Target, the bacterial toxin HicA: MTEKILGQMRREPTNVRFSALLKVCTQYFGEPRRSGTSHAVFKTPWPGDPRVNIQNDNGKAKAYQVRQVLQAIEKLTESQHAR

Starting nanobody, numbered sequentially like the target: QVQLQESGGGLVQPGGSLRLSCAASGSTFSRNLYGWYRQPPGKQREWVATISPLGYAVYADSVKGRFAISRDNAKNTVYLQMNDLKPEDTAVYYCNASSGSRESWGQGTQVTVSS

The predicted pose of the binder on its target:
């Protein structure tokens, strides 16, 4: 399920549903802070960039945020391998 | 809201080991980021380690290779295994839980590393 969504994010960052991105971010970074129904902000273990903030744009995620999330997931998972 | 209780602190010689526990009570344990922070004597609280809901761990440079954070979702407990302890690791260690816009802190447990 998560791997399917990650594949779509890599192949088609302009065609990712907000709800799908929200589920992926929640699995990797935990419960978000919500501001209304259109924004979700996730705490990361590191200070600064990449940040994990996502916005609902008529049911779709913004492509640059999809790319930022991919960067954050790579940073999170690589920290395990770099131990 | 989550309530946190740390345990496992104590006095240990340099090179020794301790395992800290953080018992969490609340219905959202599996969805939280958990972290360990420490406050050395006369200094500000500093980040030590964080574990994600999926179990990915990130560490401060000063503890990499010596400390290991883990979580047991069945027991609602987060652990910090501390090996090769040094005098500079002396501090009050705090457990932290992050859920949405809320943060929860434990009361802290004292770790003293002294020859």
């Amino acid at each position: 399920m998560t791997e399917k969504i990650l594949g779509q994010m890599r192949r088609e960052p302009t065609n990712v549903r907000f709800s799908a991105l929200l589920k992926v971010c929640t699995q990797y970074f935990g419960e978000p802070r919500r501001s209304g129904t259109s924004h979700a902000v996730f705490k990361t273990p590191w200070p600064g960039d990449p940040r994990v903030n996502i916005q609902n744009d008529n049911g779709k995620a913004k492509a640059y945020q999809v790319r930022q999330v991919l960067q954050a997931i790579e940073k999170l998972t690589e920290s395990q391998h770099a131990r | 809201q989550v309530q946190l209780q740390e345990s496992g602190g104590g006095l240990v010689q340099p090179g020794g080991s301790l395992r800290l526990s953080c018992a969490a009570s609340g219905s959202t344990f599996s969805r939280n980021l958990y972290g360990w922070y420490r406050q050395p004597p006369g200094k500000q609280r500093e980040w030590v380690a964080t574990i994600s809901p999926l179990g990915y761990a990130v560490y401060a440079d000063s503890v990499k290779g010596r400390f290991a954070i883990s979580r047991d979702n069945a027991k609602n407990t987060v652990y910090l295994q501390m090996n090769d302890l040094k005098p500079e690791d002396t501090a009050v260690y705090y457990c932290n839980a992050s859920s949405g816009s809320r943060e929860s802190w434990g009361q802290g447990t004292q770790v003293t590393v002294s020859s």

All structures and binding outcomes here are computed predictions, not measurements.

## Ser52 and Ser101

Problem: The binder gets alanine in place of Ser52 (CDR2), which touches target Leu76, and glycine in place of Ser101 (CDR3), which touches target Arg33. Is predicted binding better, worse or the same?

Solution: Much better, and this mutant becomes the reference. Ala52 still meets Leu76, while Gly101 only grazes target Pro32 and Arg33. Dropping a hydroxyl beside a leucine may help, though neither change is tested alone.

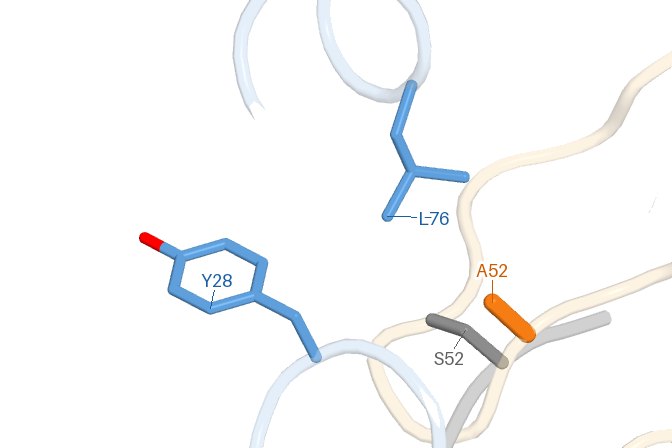
Alanine in place of Ser52 near target Tyr28 and Leu76, with the old side chain gray, the new orange and the target blue. These views use one predicted model apiece and draw its polar contacts as dashes; the text goes by what most predictions agree on, which may be fewer bonds.

## Pro53 and Glu103

Problem: Binder Pro53 rests on target Phe29, and binder Glu103 forms a salt bridge with target Lys43. Do tryptophan in place of Pro53 and arginine in place of Glu103 reduce predicted affinity?

Solution: Yes, sharply, and no reliable complex emerges. Tryptophan may be too bulky, or arginine may repel Lys43.

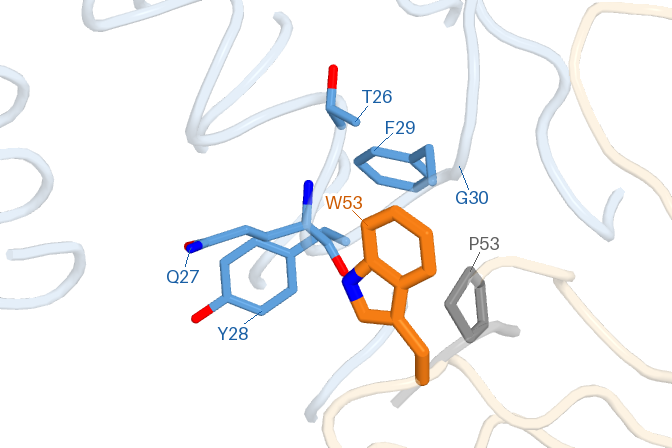
Tryptophan in place of Pro53, with target Thr26 through Gly30.

## Leu54 and Ala57

Problem: Binder Leu54 lies against target Gln27 and Tyr28, and the backbone of binder Ala57 hydrogen-bonds to target Gln80. Gain, loss or no change from phenylalanine in place of Leu54 and arginine in place of Ala57?

Solution: A large predicted loss, with the binder's placement uncertain. Either larger side chain could disturb how CDR2 sits against the target's helices.

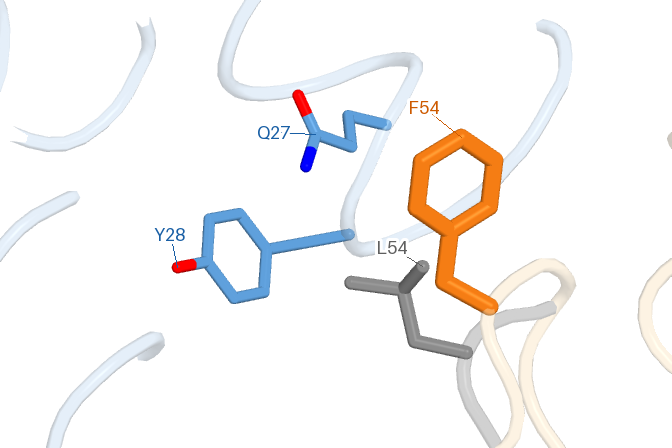
Phenylalanine in place of Leu54, with target Gln27 and Tyr28.

## Gly100

Problem: Binder Gly100 shares a backbone hydrogen bond with target Glu31. Does leucine in place of Gly100 affect binding?

Solution: It seems to: predicted binding weakens greatly, leaving no dependable pose. This close approach may require glycine's small size or backbone flexibility.

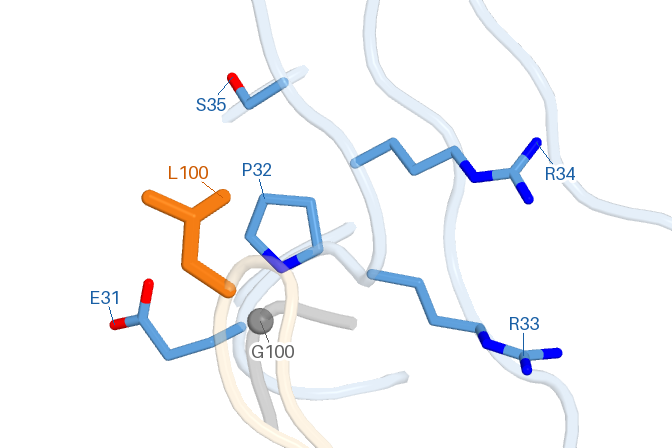
Leucine in place of Gly100, with target Glu31 through Ser35.

## Pro53 and Tyr56

Problem: Binder Pro53 touches target Phe29, while binder Tyr56 nestles among target Tyr28, Leu76, Thr77 and Gln80. Characterise the outcome of arginine in place of both.

Solution: Severely impaired binding is predicted, with no convincing arrangement. Charged side chains probably suit this largely hydrophobic patch poorly.

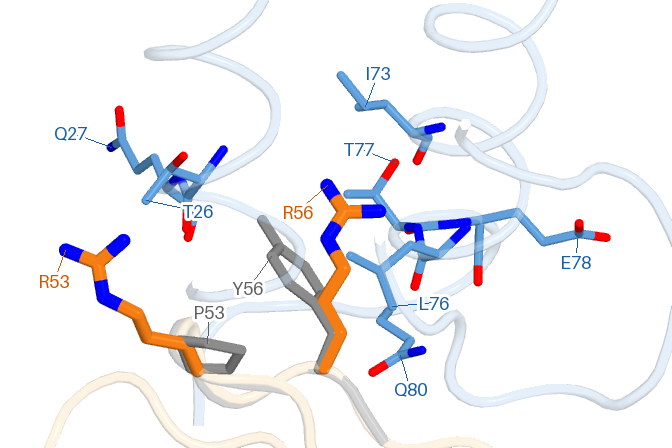
Arginine in place of Tyr56 and Pro53, overlaid on the reference pose near target Thr26, Gln27, Leu76, Thr77 and Gln80.

## Tyr56 and Val58

Problem: Next to Tyr56, binder Val58 contacts target Pro45 and Trp46. With leucine in place of Tyr56 and serine in place of Val58, is predicted binding better, worse or the same?

Solution: Much worse, and the binder finds no clear position. Both changes shrink side chains, probably sacrificing nonpolar contact.

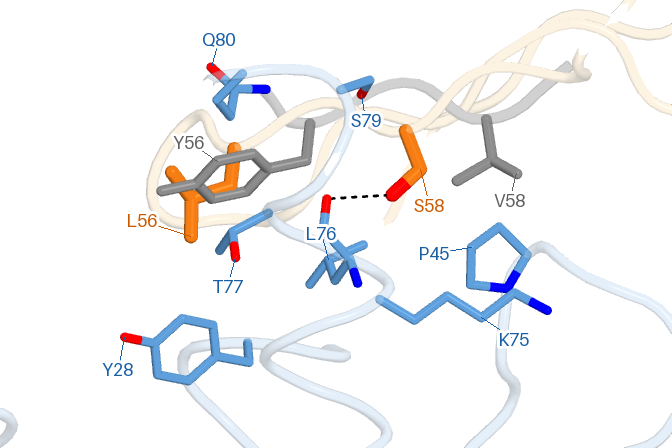
Leucine in place of Tyr56 and serine in place of Val58, near target Tyr28, Pro45, Leu76 and Gln80.

## Glu103

Problem: Binder Glu103 pairs with target Lys43. Does aspartate in place of Glu103 reduce predicted affinity?

Solution: No, it seems steady, and the reference stays. The shorter acid keeps the salt bridge, suggesting some freedom in length here.

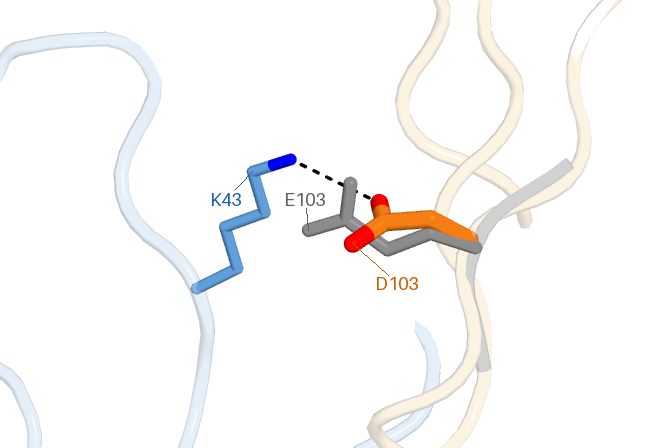
Aspartate in place of Glu103, with target Lys43.

## Thr50 and Ser98

Problem: Binder Thr50 touches target Pro45 and hydrogen-bonds to its backbone, while binder Ser98 touches target Lys43. Gain, loss or no change from phenylalanine in place of Thr50 and threonine in place of Ser98?

Solution: A large predicted loss. Thr98 keeps its contact, and Phe50 reaches Lys43 and Pro45 but cannot make the hydrogen bond. Binder Val58 also loses target Trp46, so the ring may displace this target loop.

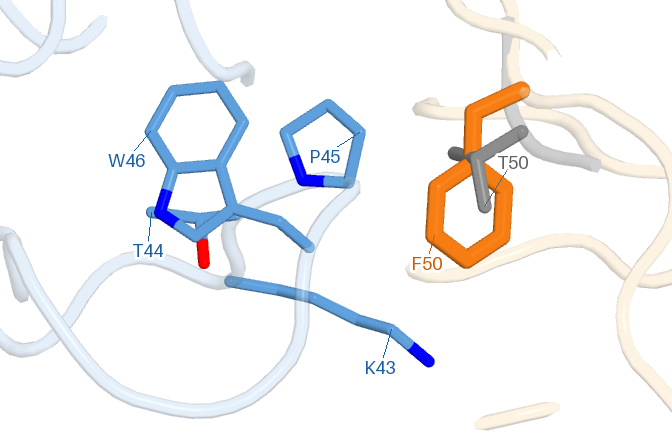
Phenylalanine in place of Thr50, with target Lys43 through Trp46.

## Thr50 and Tyr56

Problem: Binder Thr50 meets target Pro45, and binder Tyr56 sits by target Tyr28 and Leu76. Does tryptophan in place of both affect binding?

Solution: It seems to: predicted binding weakens markedly. Trp56 keeps tyrosine's partners, and Trp50 adds target Lys43 but loses the Pro45 hydrogen bond. Binder Ala52 and Leu54 part from Leu76 and Tyr28 respectively, suggesting that the bulk props CDR2 away.

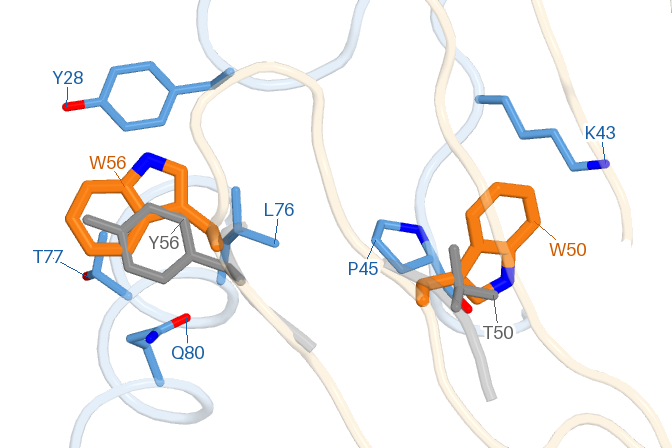
Tryptophan in place of Tyr56 and Thr50, near target Tyr28, Lys43, Pro45 and Leu76.

## Ala52

Problem: Binder Ala52 touches target Leu76. Characterise the outcome of valine in place of Ala52.

Solution: Strongly impaired binding is predicted, although valine reaches target Tyr28 and Pro45 as well as Leu76. The space is probably too tight for a branched side chain.

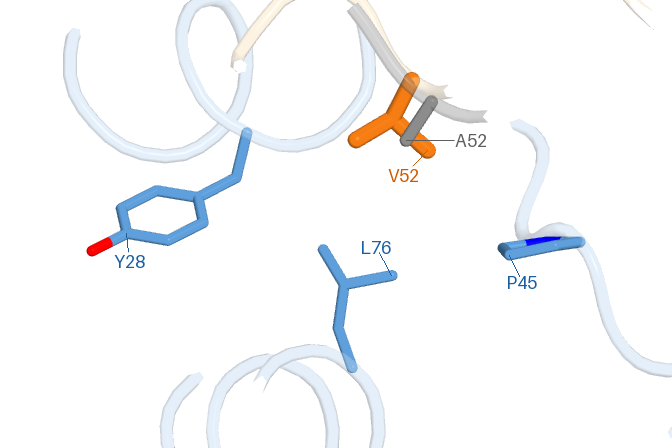
Valine in place of Ala52, with target Tyr28, Pro45 and Leu76.

## Thr28 and Gly101

Problem: Binder Thr28 (CDR1) has no lasting target contact, and binder Gly101 brushes target Pro32 and Arg33. With serine in place of both, is predicted binding better, worse or the same?

Solution: Better, and this becomes the reference. Ser28 makes no steady contact either, while the restored Ser101 rests on Arg33. Binder Arg31 gains a backbone hydrogen bond to target Glu31, and binder Leu33 and Pro53 reach target Thr44 and Tyr28 respectively. These gains may outweigh the loss of binder Ser98's and Glu103's contacts with target Lys43, but neither change can be credited alone.

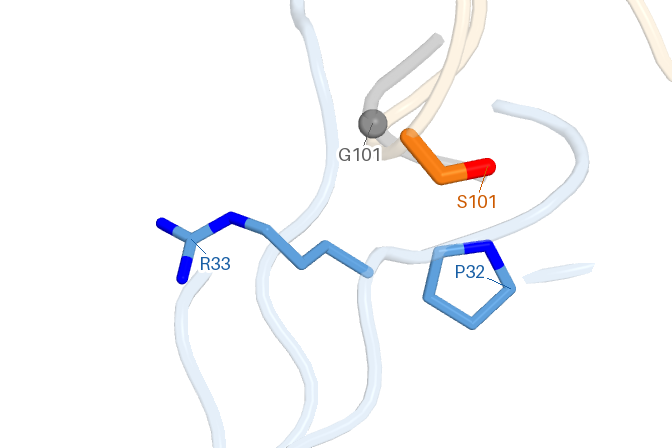
Serine in place of Gly101, with target Pro32 and Arg33.

## Ser99

Problem: Binder Ser99 lies against target Glu31. Does asparagine in place of Ser99 reduce predicted affinity?

Solution: No, it seems to increase, and this mutant is the new reference. Asn99 still touches Glu31, and binder Ser98 regains target Lys43. Asparagine may settle CDR3 more favorably, though the contacts do not show how.

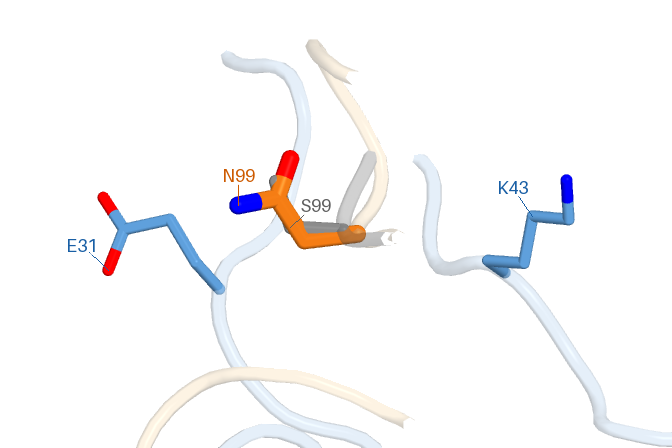
Asparagine in place of Ser99, with target Glu31 and Lys43.

## Tyr56 and Val58 again

Problem: Binder Tyr56 covers target Tyr28, Leu76, Thr77 and Gln80, and binder Val58 touches target Pro45. Gain, loss or no change from aspartate in place of Tyr56 and arginine in place of Val58?

Solution: A large predicted loss, without a trustworthy pose. Burying charges against these mostly nonpolar surfaces is probably costly.

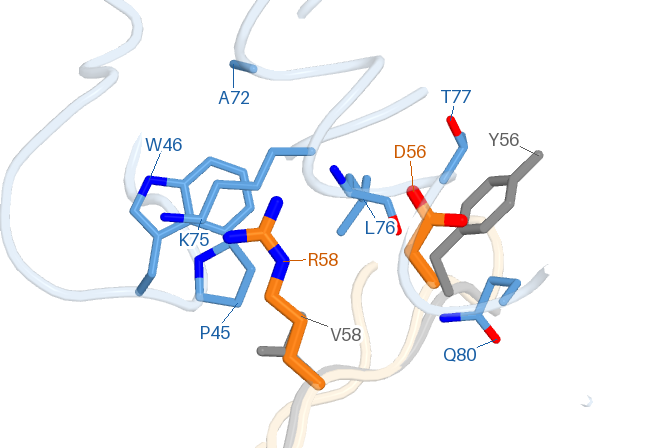
Aspartate in place of Tyr56 and arginine in place of Val58, overlaid on the reference pose near target Pro45, Trp46, Leu76 and Gln80.

## Gly100 again

Problem: Binder Gly100 bonds backbone to backbone with target Glu31. Does proline in place of Gly100 affect binding?

Solution: It seems to: predicted binding weakens greatly. Proline touches target Pro32, Arg33, Phe42 and Lys43, but the hydrogen bond disappears. It has no backbone NH and, like leucine, may not fit where glycine does.

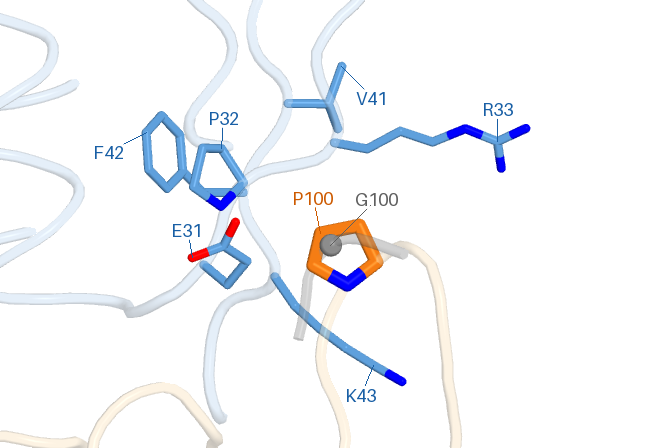
Proline in place of Gly100, with target Glu31 through Arg33 and Val41 through Lys43.

## Pro53 and Leu54

Problem: Binder Pro53 rests on target Tyr28 and Phe29, and binder Leu54 on target Gln27 and Tyr28. Characterise the outcome of leucine in place of Pro53 and glutamine in place of Leu54.

Solution: Greatly impaired binding is predicted. Leu53 touches only target Gly30, and Gln54 hydrogen-bonds to Gln27's backbone. That bond probably cannot repay the lost packing against aromatic residues.

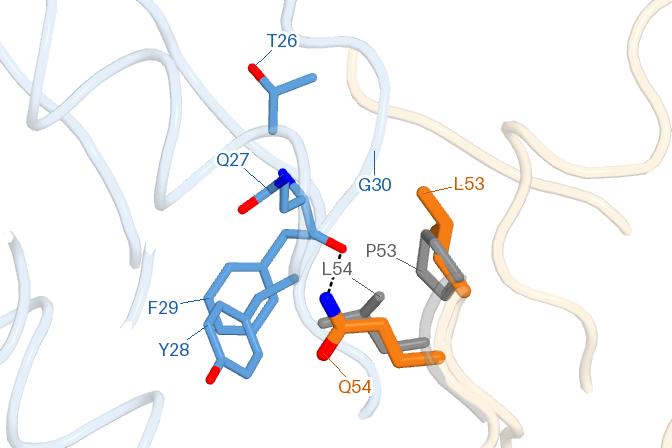
Leucine in place of Pro53 and glutamine in place of Leu54, with target Thr26 through Gly30.

## Leu54

Problem: Binder Leu54 contacts target Gln27 and Tyr28. With arginine in place of Leu54, is predicted binding better, worse or the same?

Solution: Much worse. Arginine keeps both partners and adds a hydrogen bond to Tyr28, so the contacts do not explain the drop. The site may favor leucine's compact, nonpolar shape.

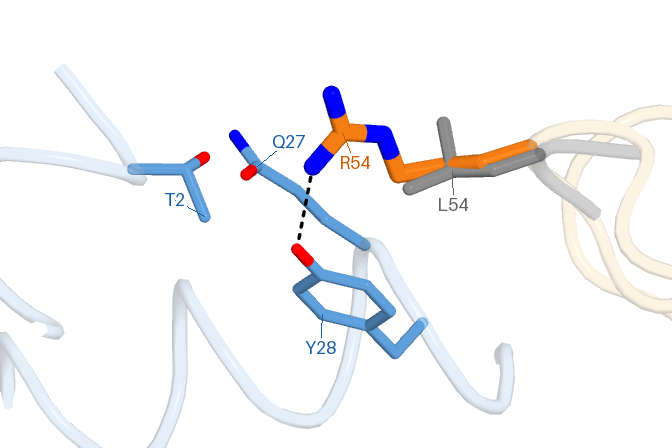
Arginine in place of Leu54, with target Thr2, Gln27 and Tyr28.

## What HicA wants from a binder

The best design carries serine in place of Thr28, alanine in place of Ser52 and asparagine in place of Ser99, and is predicted to bind far better than the start: QVQLQESGGGLVQPGGSLRLSCAASGSSFSRNLYGWYRQPPGKQREWVATIAPLGYAVYADSVKGRFAISRDNAKNTVYLQMNDLKPEDTAVYYCNASNGSRESWGQGTQVTVSS

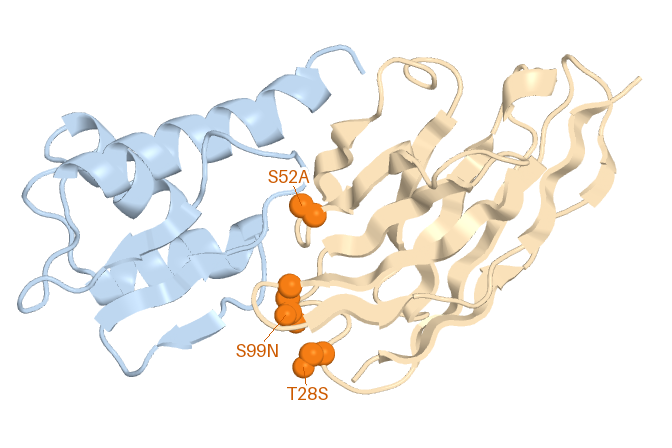
The final complex, with the target pale blue, the binder pale orange and the changed side chains as orange spheres.

The predictions favor a snug, largely nonpolar CDR2. Binder Ala52 meets target Leu76, Pro53 and Leu54 cover target Gln27 through Phe29, and Tyr56 spans target Tyr28, Leu76, Thr77 and Gln80. Modestly sized Thr50 and Val58 rest on target Pro45. Of these positions, only 52 and 54 are changed alone, so the other preferences are less certain.

The target's loops take more polar partners. Target Glu31 meets binder Arg31 through a salt bridge and a backbone bond, Gly100 through another backbone bond, and Asn99 through packing. Target Lys43 meets binder Leu33, Ser98 and an acid at 103, where glutamate and aspartate fare alike.

The predictions argue against branching at binder position 52, replacing Gly100, and adding bulk or charge to CDR2. Extra contacts alone do not mean better predicted binding.